# Nanobody variants against a bacterial DUF2203 family protein

Target, a DUF2203 family protein: MPRRHFTPKQANRTLPLVRRIAADILAAGDELRSLGETPPAESVQALRQRIRDLMDELESIGCSWRDWDFETGLVDFPARIDGRPVLLCWRSDEETITWYHTPEGGYAARRPIPADLL

Starting nanobody binder, numbered sequentially: QVQLVESGGGLVQAGGSLRLSCAASGRTHLINSVGWFRQAQGKEREFVATIIFLVNNTYYTNSVKGRFTISRDDATNTVYLQMNSLKPEDTAIYYCAADTRLSLRPSTNPEEYDYWGQGTQVTVSS

The predicted pose of the binder on its target:
């Protein structure tokens, strides 16, 4: 598969679609956590498959789900800033994509995207 | 509410293979991942491998990568650990454990697992 890189503007133009997918992932996760004592096995498998399909949809767009605990929703977009590979970083409670980090530094080391690139 | 039973342990020569099974019963829908741990005499219980049911992703401790394979059979609620190219240092009691938290994060910490099997002995002779 070709590797897609985003500019911050391109990532933000994609965000309405990504936001819907992230919301659907979180909703499916909440549904899994709320299952009763004896759910049908098919219901469990269908919810798992739905989450997998949604995560694959993010990959097909060129971005990746990074919220391993299915709490808030975290999505990374491959990008370049000053010729260096970075990840644009969006948490689903943020209005737009305004942060980035190096692949090595991760979410904890995220920095603001320069305003002239937004 | 979840019971786990290991089987498949035994004595094997170095270089040999064994397949461990972890059969789950009870409220198995609560299980989001299964991990294998081992404890050699006089040592702490250590992480071996885990499989995350949601995505079928597998994770291994470095010393077993390329030799051990964890897999899952949804139809029988059984998780397997195929152990190839066994070495004397693999000798231990092997435990399976189930984590009920919804997460994609591989848990290597025994305290994060809610249910445990009773263990099966694996002995690898020179």
């Amino acid at each position: 598969m070709p590797r897609r890189h985003f500019t911050p503007k391109q990532a933000n133009r994609t965000l309405p679609l990504v936001r819907r997918i992230a919301a659907d992932i979180l909703a499916a996760g909440d549904e899994l956590r709320s299952l009763g004592e004896t759910p049908p096995a098919e219901s469990v498998q269908a919810l798992r498959q739905r989450i997998r399909d949604l995560m694959d949809e993010l990959e097909s767009i060129g971005c990746s789900w990074r919220d391993w605990d299915f709490e808030t929703g975290l999505v990374d977009f491959p990008a370049r800033i000053d010729g260096r590979p970075v990840l644009l970083c969006w948490r689903s409670d943020e209005e737009t994509i305004t942060w980035y980090h190096t692949p090595e530094g991760g979410y904890a080391a995220r920095r603001p995207i320069p305003a002239d690139l937004l | 509410q979840v019971q786990l039973v290991e089987s498949g342990g035994g004595l094997v020569q170095a270089g040999g293979s064994l397949r461990l099974s972890c059969a789950a019963s009870g409220r198995t829908h609560l299980i989001n991942s299964v991990g294998w741990f081992r404890q050699a005499q006089g040592k702490e219980r250590e992480f071996v491998a885990t499989i995350i049911f949601l995505v079928n992703n597998t994770y291994y401790t470095n010393s077993v990568k390329g030799r051990f394979t964890i897999s899952r059979d949804d139809a029988t609620n059984t998780v397997y650990l195929q152990m190839n190219s066994l070495k004397p240092e693999d000798t231990a009691i092997y435990y399976c454990a189930a984590d009920t938290r919804l997460s994609l994060r591989p848990s290597t910490n025994p305290e994060e697992y809610d249910y445990w099997g009773q263990g099966t002995q694996v002995t690898v002779s020179s």

All structures and outcomes here come from computed predictions, not laboratory measurements.

## I to V at position 31, N to R at position 57, L to F at position 104

This variant was predicted to impair binding severely, and yielded no reliable pose. In the starting binder, CDR3 residue L104 lay against target M55, W68 and F70, where a rigid phenyl ring may have fitted poorly, although the other substitutions could have contributed.

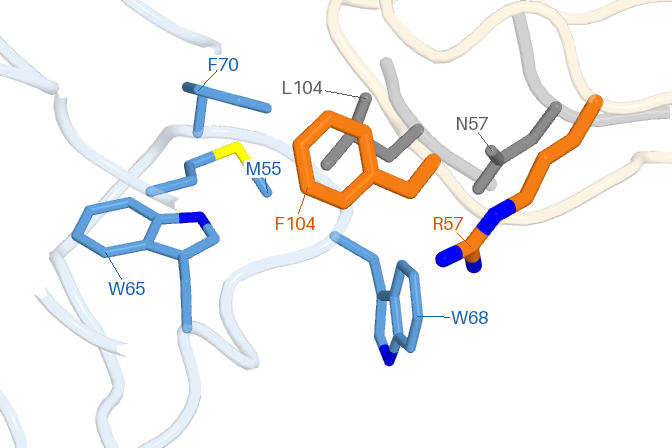
Binder L to F at position 104 and N to R at position 57, with target M55, W68 and F70 (old side chains gray, new orange, target blue). Only one of the repeated predictions is pictured each time, with dashes for its possible hydrogen bonds; the text counts only contacts that most of the models share.

## I to E at position 31, L to D at position 102

Predicted binding deteriorated sharply, leaving no dependable model of the complex. Binder L102 had rested on target G29, R33 and F70. A carboxylate would be costly to bury there, perhaps outweighing any attraction to the arginine.

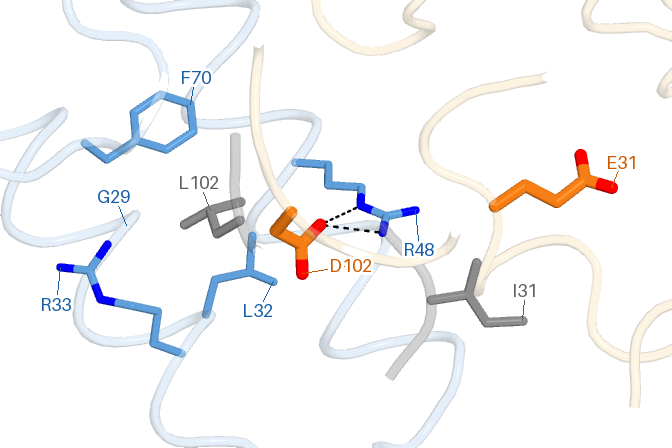
Both binder substitutions, with target G29, R33, R48 and F70.

## L to W at position 102, L to F at position 104

This pair was predicted to impair binding greatly, and its placement was uncertain. Both binder leucines had touched target F70, so larger rings may have crowded the same patch.

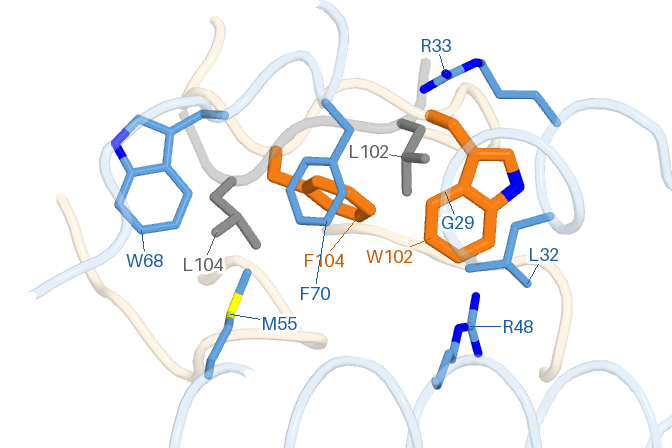
Both aromatic substitutions, with target R33, M55, W68 and F70.

## R to S at position 27, S to D at position 103

The prediction was for much weaker binding, without a trustworthy pose. Binder R27 had leaned on target E37, and binder S103 had hydrogen-bonded to target D69. Removing a positive charge near one acid and adding a negative charge near the other was plausibly unfavorable.

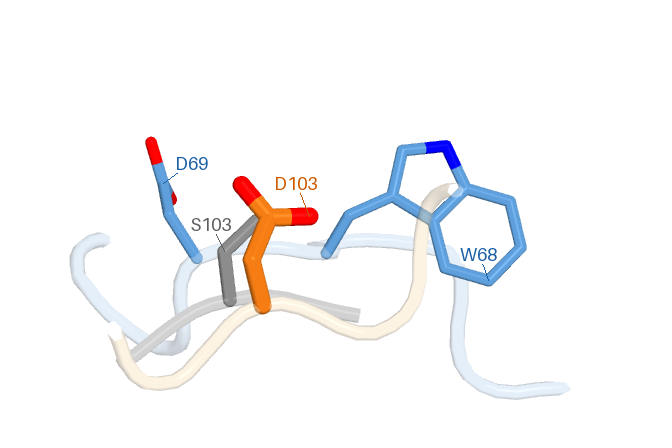
Binder S to D at position 103, with target W68 and D69.

## S to Q at position 33, N to R at position 57, L to I at position 104

Together these were predicted to improve binding, and the variant became the parent sequence. Binder I104 kept the leucine's backbone hydrogen bond to target W68 and its packing against W68 and F70, but left M55. Binder positions 33 and 57 made no persistent contact before or after, while binder H29 lost its hydrogen bond to the target's G36 backbone. These contacts did not explain the gain.

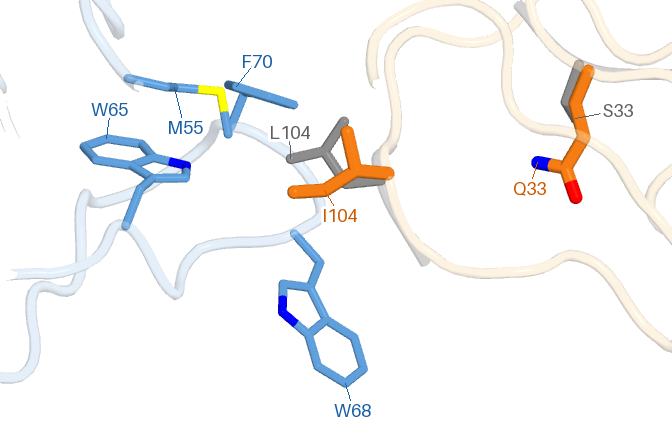
Binder L to I at position 104 and S to Q at position 33, with target M55, W68 and F70.

## H to V at position 29, I to L at position 31

These CDR1 substitutions were predicted to improve binding greatly, giving a new parent sequence. Binder H29 had touched target A41 and V44 and hydrogen-bonded to P39 and R48. Valine gave up those bonds and nestled against P39, A41 and V44, a nonpolar patch that probably suited a compact aliphatic group. Binder L31 preserved the backbone hydrogen bond to target R48. Neither substitution was tested alone.

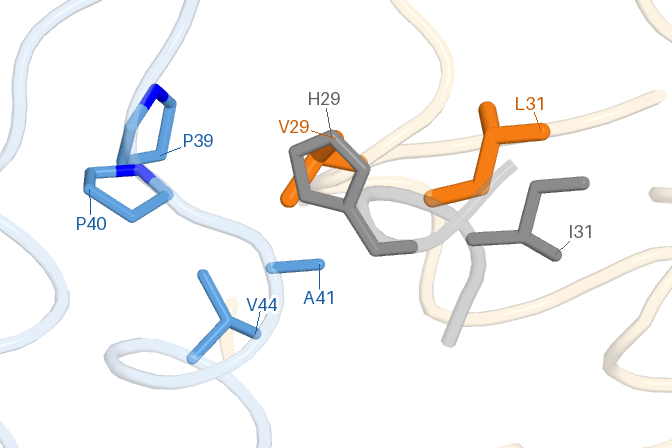
Both CDR1 substitutions, with target P39, P40, A41 and V44.

## V to A at position 29, L to I at position 54, L to S at position 102

This combination was predicted to impair binding. Binder A29 reached only target A41, binder I54 lost target I51, and binder S102 merely grazed the surface where leucine had sat. The salt bridge from binder R105 to target D69 also disappeared. New contacts from binder F53 and V55 apparently could not offset the thinner packing.

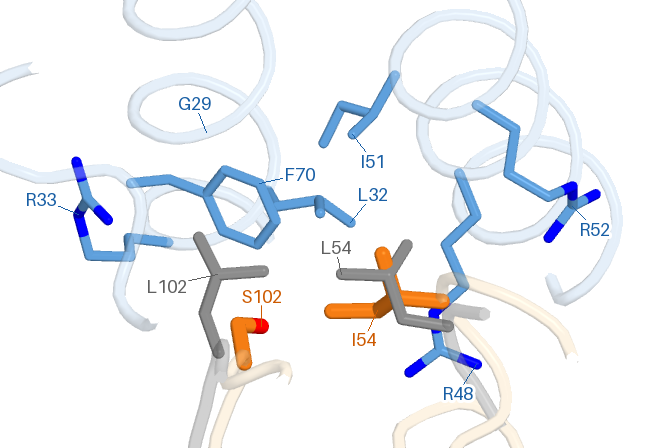
Binder L to I at position 54 and L to S at position 102, with target R33, I51 and F70.

## L to Y at position 31, N to A at position 32, V to L at position 55

Modelled binding fell steeply. Binder Y31 lost the backbone hydrogen bond to target R48, A32 lost a faint contact with it, and L55 stayed marginal beside target R52. Despite new contacts elsewhere, binder V29 left target P39 and binder R27 lost its salt bridge to target E37, suggesting that CDR1 had shifted.

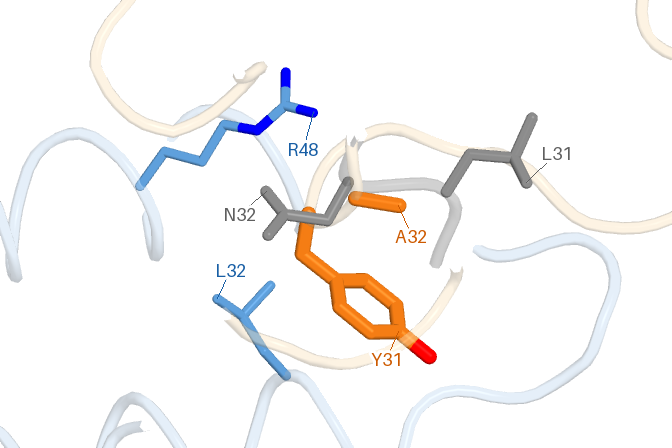
Binder L to Y at position 31 and N to A at position 32, with target L32 and R48, the old binder overlaid on the new pose.

## N to Y at position 32, L to N at position 54, S to I at position 103

A large loss of binding was predicted, with no credible pose. In CDR2, L54 had packed against target R48, I51 and F70, a poor setting for a polar amide. Isoleucine also lacked the hydroxyl that let binder S103 bond to target D69 and the W68 backbone.

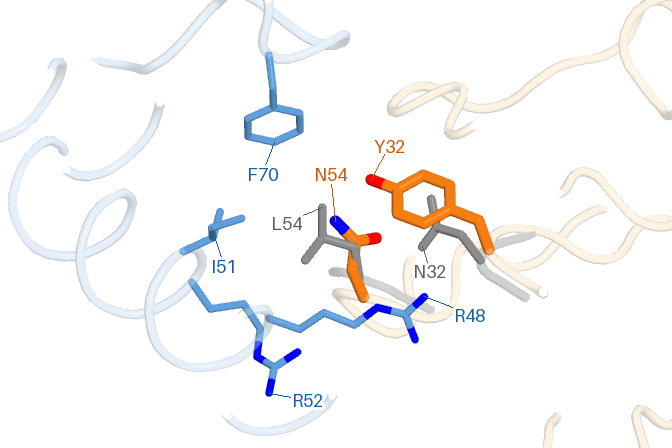
Binder L to N at position 54 and N to Y at position 32, overlaid on the earlier pose, with target R48, I51 and F70.

## N to W at position 32, S to D at position 103

This variant was predicted to impair binding markedly and could not be placed reliably. Binder N32 had only brushed target R48, so whether tryptophan had room was unclear. Aspartate again risked repulsion from target D69.

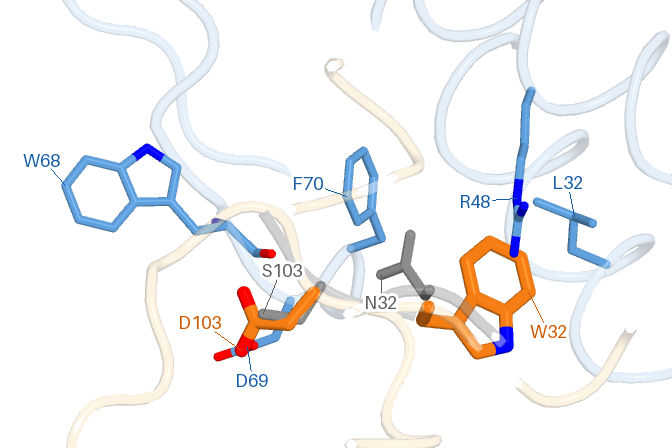
Both binder substitutions, overlaid on the earlier pose, with target R48, W68 and D69.

## V to H at position 29, I to L at position 104, R to G at position 105

Binding was predicted to weaken greatly, and no convincing pose emerged. Positions 29 and 104 reverted to their starting residues, while glycine removed the binder side chain that lay on target W68 and paired with D69, probably a costly loss.

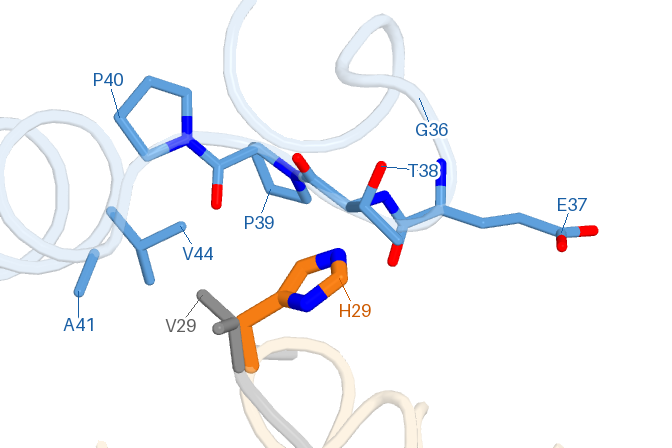
Binder V to H at position 29, overlaid on the earlier pose, with target P39, A41 and V44.

## F to R at position 53, L to H at position 54

These CDR2 substitutions were predicted to impair binding severely, leaving the pose unresolved. Binder F53 had skimmed target R48 and R52, which might repel an arginine. Histidine put a polar ring where binder L54 had met target I51 and F70.

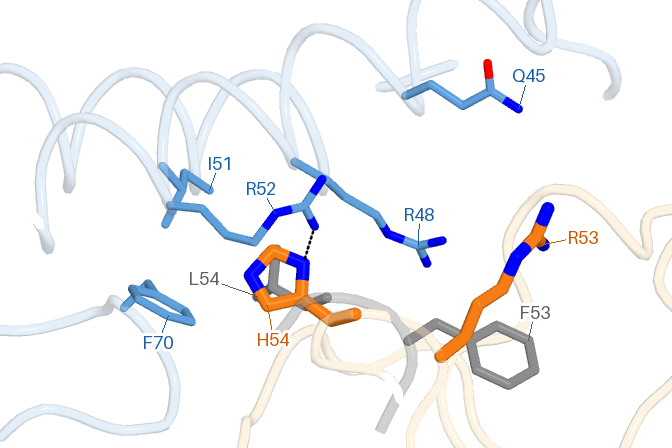
Both CDR2 substitutions, with target R48, I51, R52 and F70.

## L to Q at position 31, L to Q at position 54, I to S at position 104

Predicted binding dropped far below that of the parent sequence, with no secure pose. Binder L54 and I104 had both packed on target F70, and polar replacements probably eroded that hydrophobic contact.

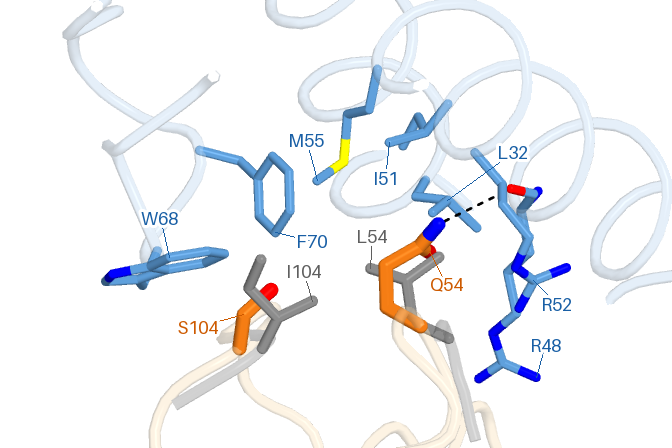
Binder L to Q at position 54 and I to S at position 104, with target I51, W68 and F70.

## V to H at position 29, R to S at position 101, I to F at position 104

The variant was predicted to impair binding substantially and lacked a reliable pose. Binder R101 had made only glancing contact with target D69. Losing valine's fit against target P39, or forcing a ring against target W68 and F70, may have mattered more.

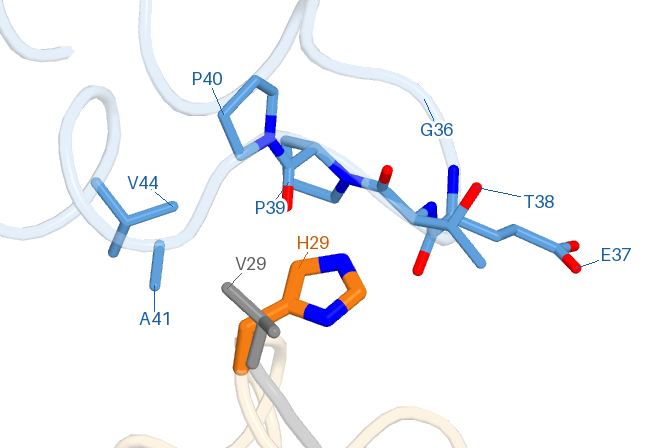
Binder V to H at position 29, overlaid on the earlier pose, with target P39, A41 and V44.

## V to L at position 29, L to F at position 102

Much poorer binding was predicted. Binder F102 kept leucine's contacts and added target L32 and I51. However, binder L29 lost target P39 and V44, and binder L30 lost its backbone hydrogen bond to target R48. Either larger side chain might have displaced CDR1.

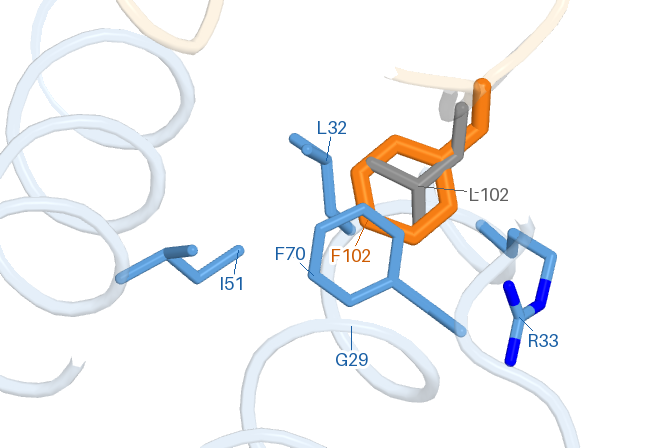
Binder L to F at position 102, with target G29, L32, R33, I51 and F70.

## R to I at position 101, L to R at position 102, I to Y at position 104

These CDR3 substitutions were predicted to impair binding heavily, with no dependable pose. Arginine replaced a leucine that had touched target R33, inviting repulsion, and tyrosine may have crowded target W68 and F70.

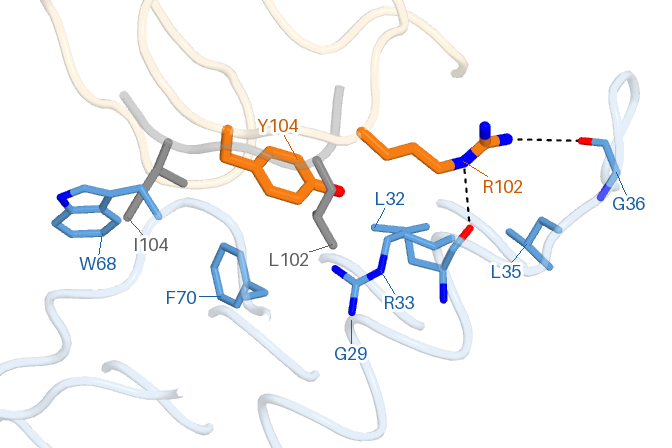
Binder I to Y at position 104 and L to R at position 102, with target R33, W68 and F70.

## R to K at position 27, V to I at position 29, L to F at position 30

This set was predicted to impair binding. Binder K27 lost the salt bridge to target E37, and I29 traded valine's packing for a backbone hydrogen bond to E37. Binder F30 kept target V44 and gained L32, but lost P39 and the bond to R48. Even conservative substitutions seemed to unsettle this loop.

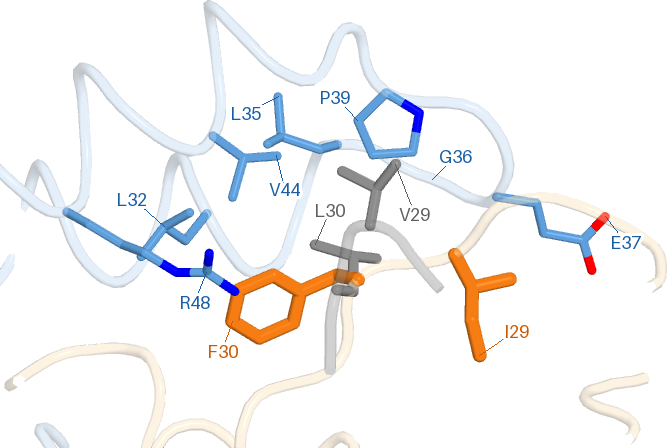
Binder L to F at position 30 and V to I at position 29, with target L32, E37, P39 and V44.

## The overall best design

The best design carried V29, L31, Q33, R57 and I104. It had a confidently modelled interface and was predicted to bind far better than the start.

Final sequence: QVQLVESGGGLVQAGGSLRLSCAASGRTVLLNQVGWFRQAQGKEREFVATIIFLVNRTYYTNSVKGRFTISRDDATNTVYLQMNSLKPEDTAIYYCAADTRLSIRPSTNPEEYDYWGQGTQVTVSS

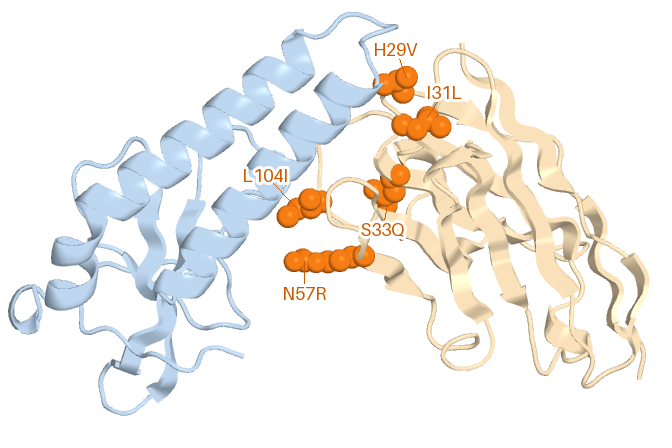
The final complex, with target pale blue, binder pale orange and substituted side chains as orange spheres.

## What this target wants

The predictions favored aliphatic binder side chains of closely matched size: valine at 29 against target P39, A41 and V44, leucine at 30 beside it, and L54, L102 and I104 around target F70. Binder backbone hydrogen bonds ran from positions 30 and 31 to target R48, from 54 to R52 and from 104 to W68. Polar contacts completed the interface, with binder R27 meeting target E37, and binder S103 and R105 meeting D69.

The predictions argued against aromatic, polar or shortened side chains at the aliphatic positions, acid beside target D69, and added arginine near target R33 or R48. Because every variant combined substitutions, these preferences remained inferences.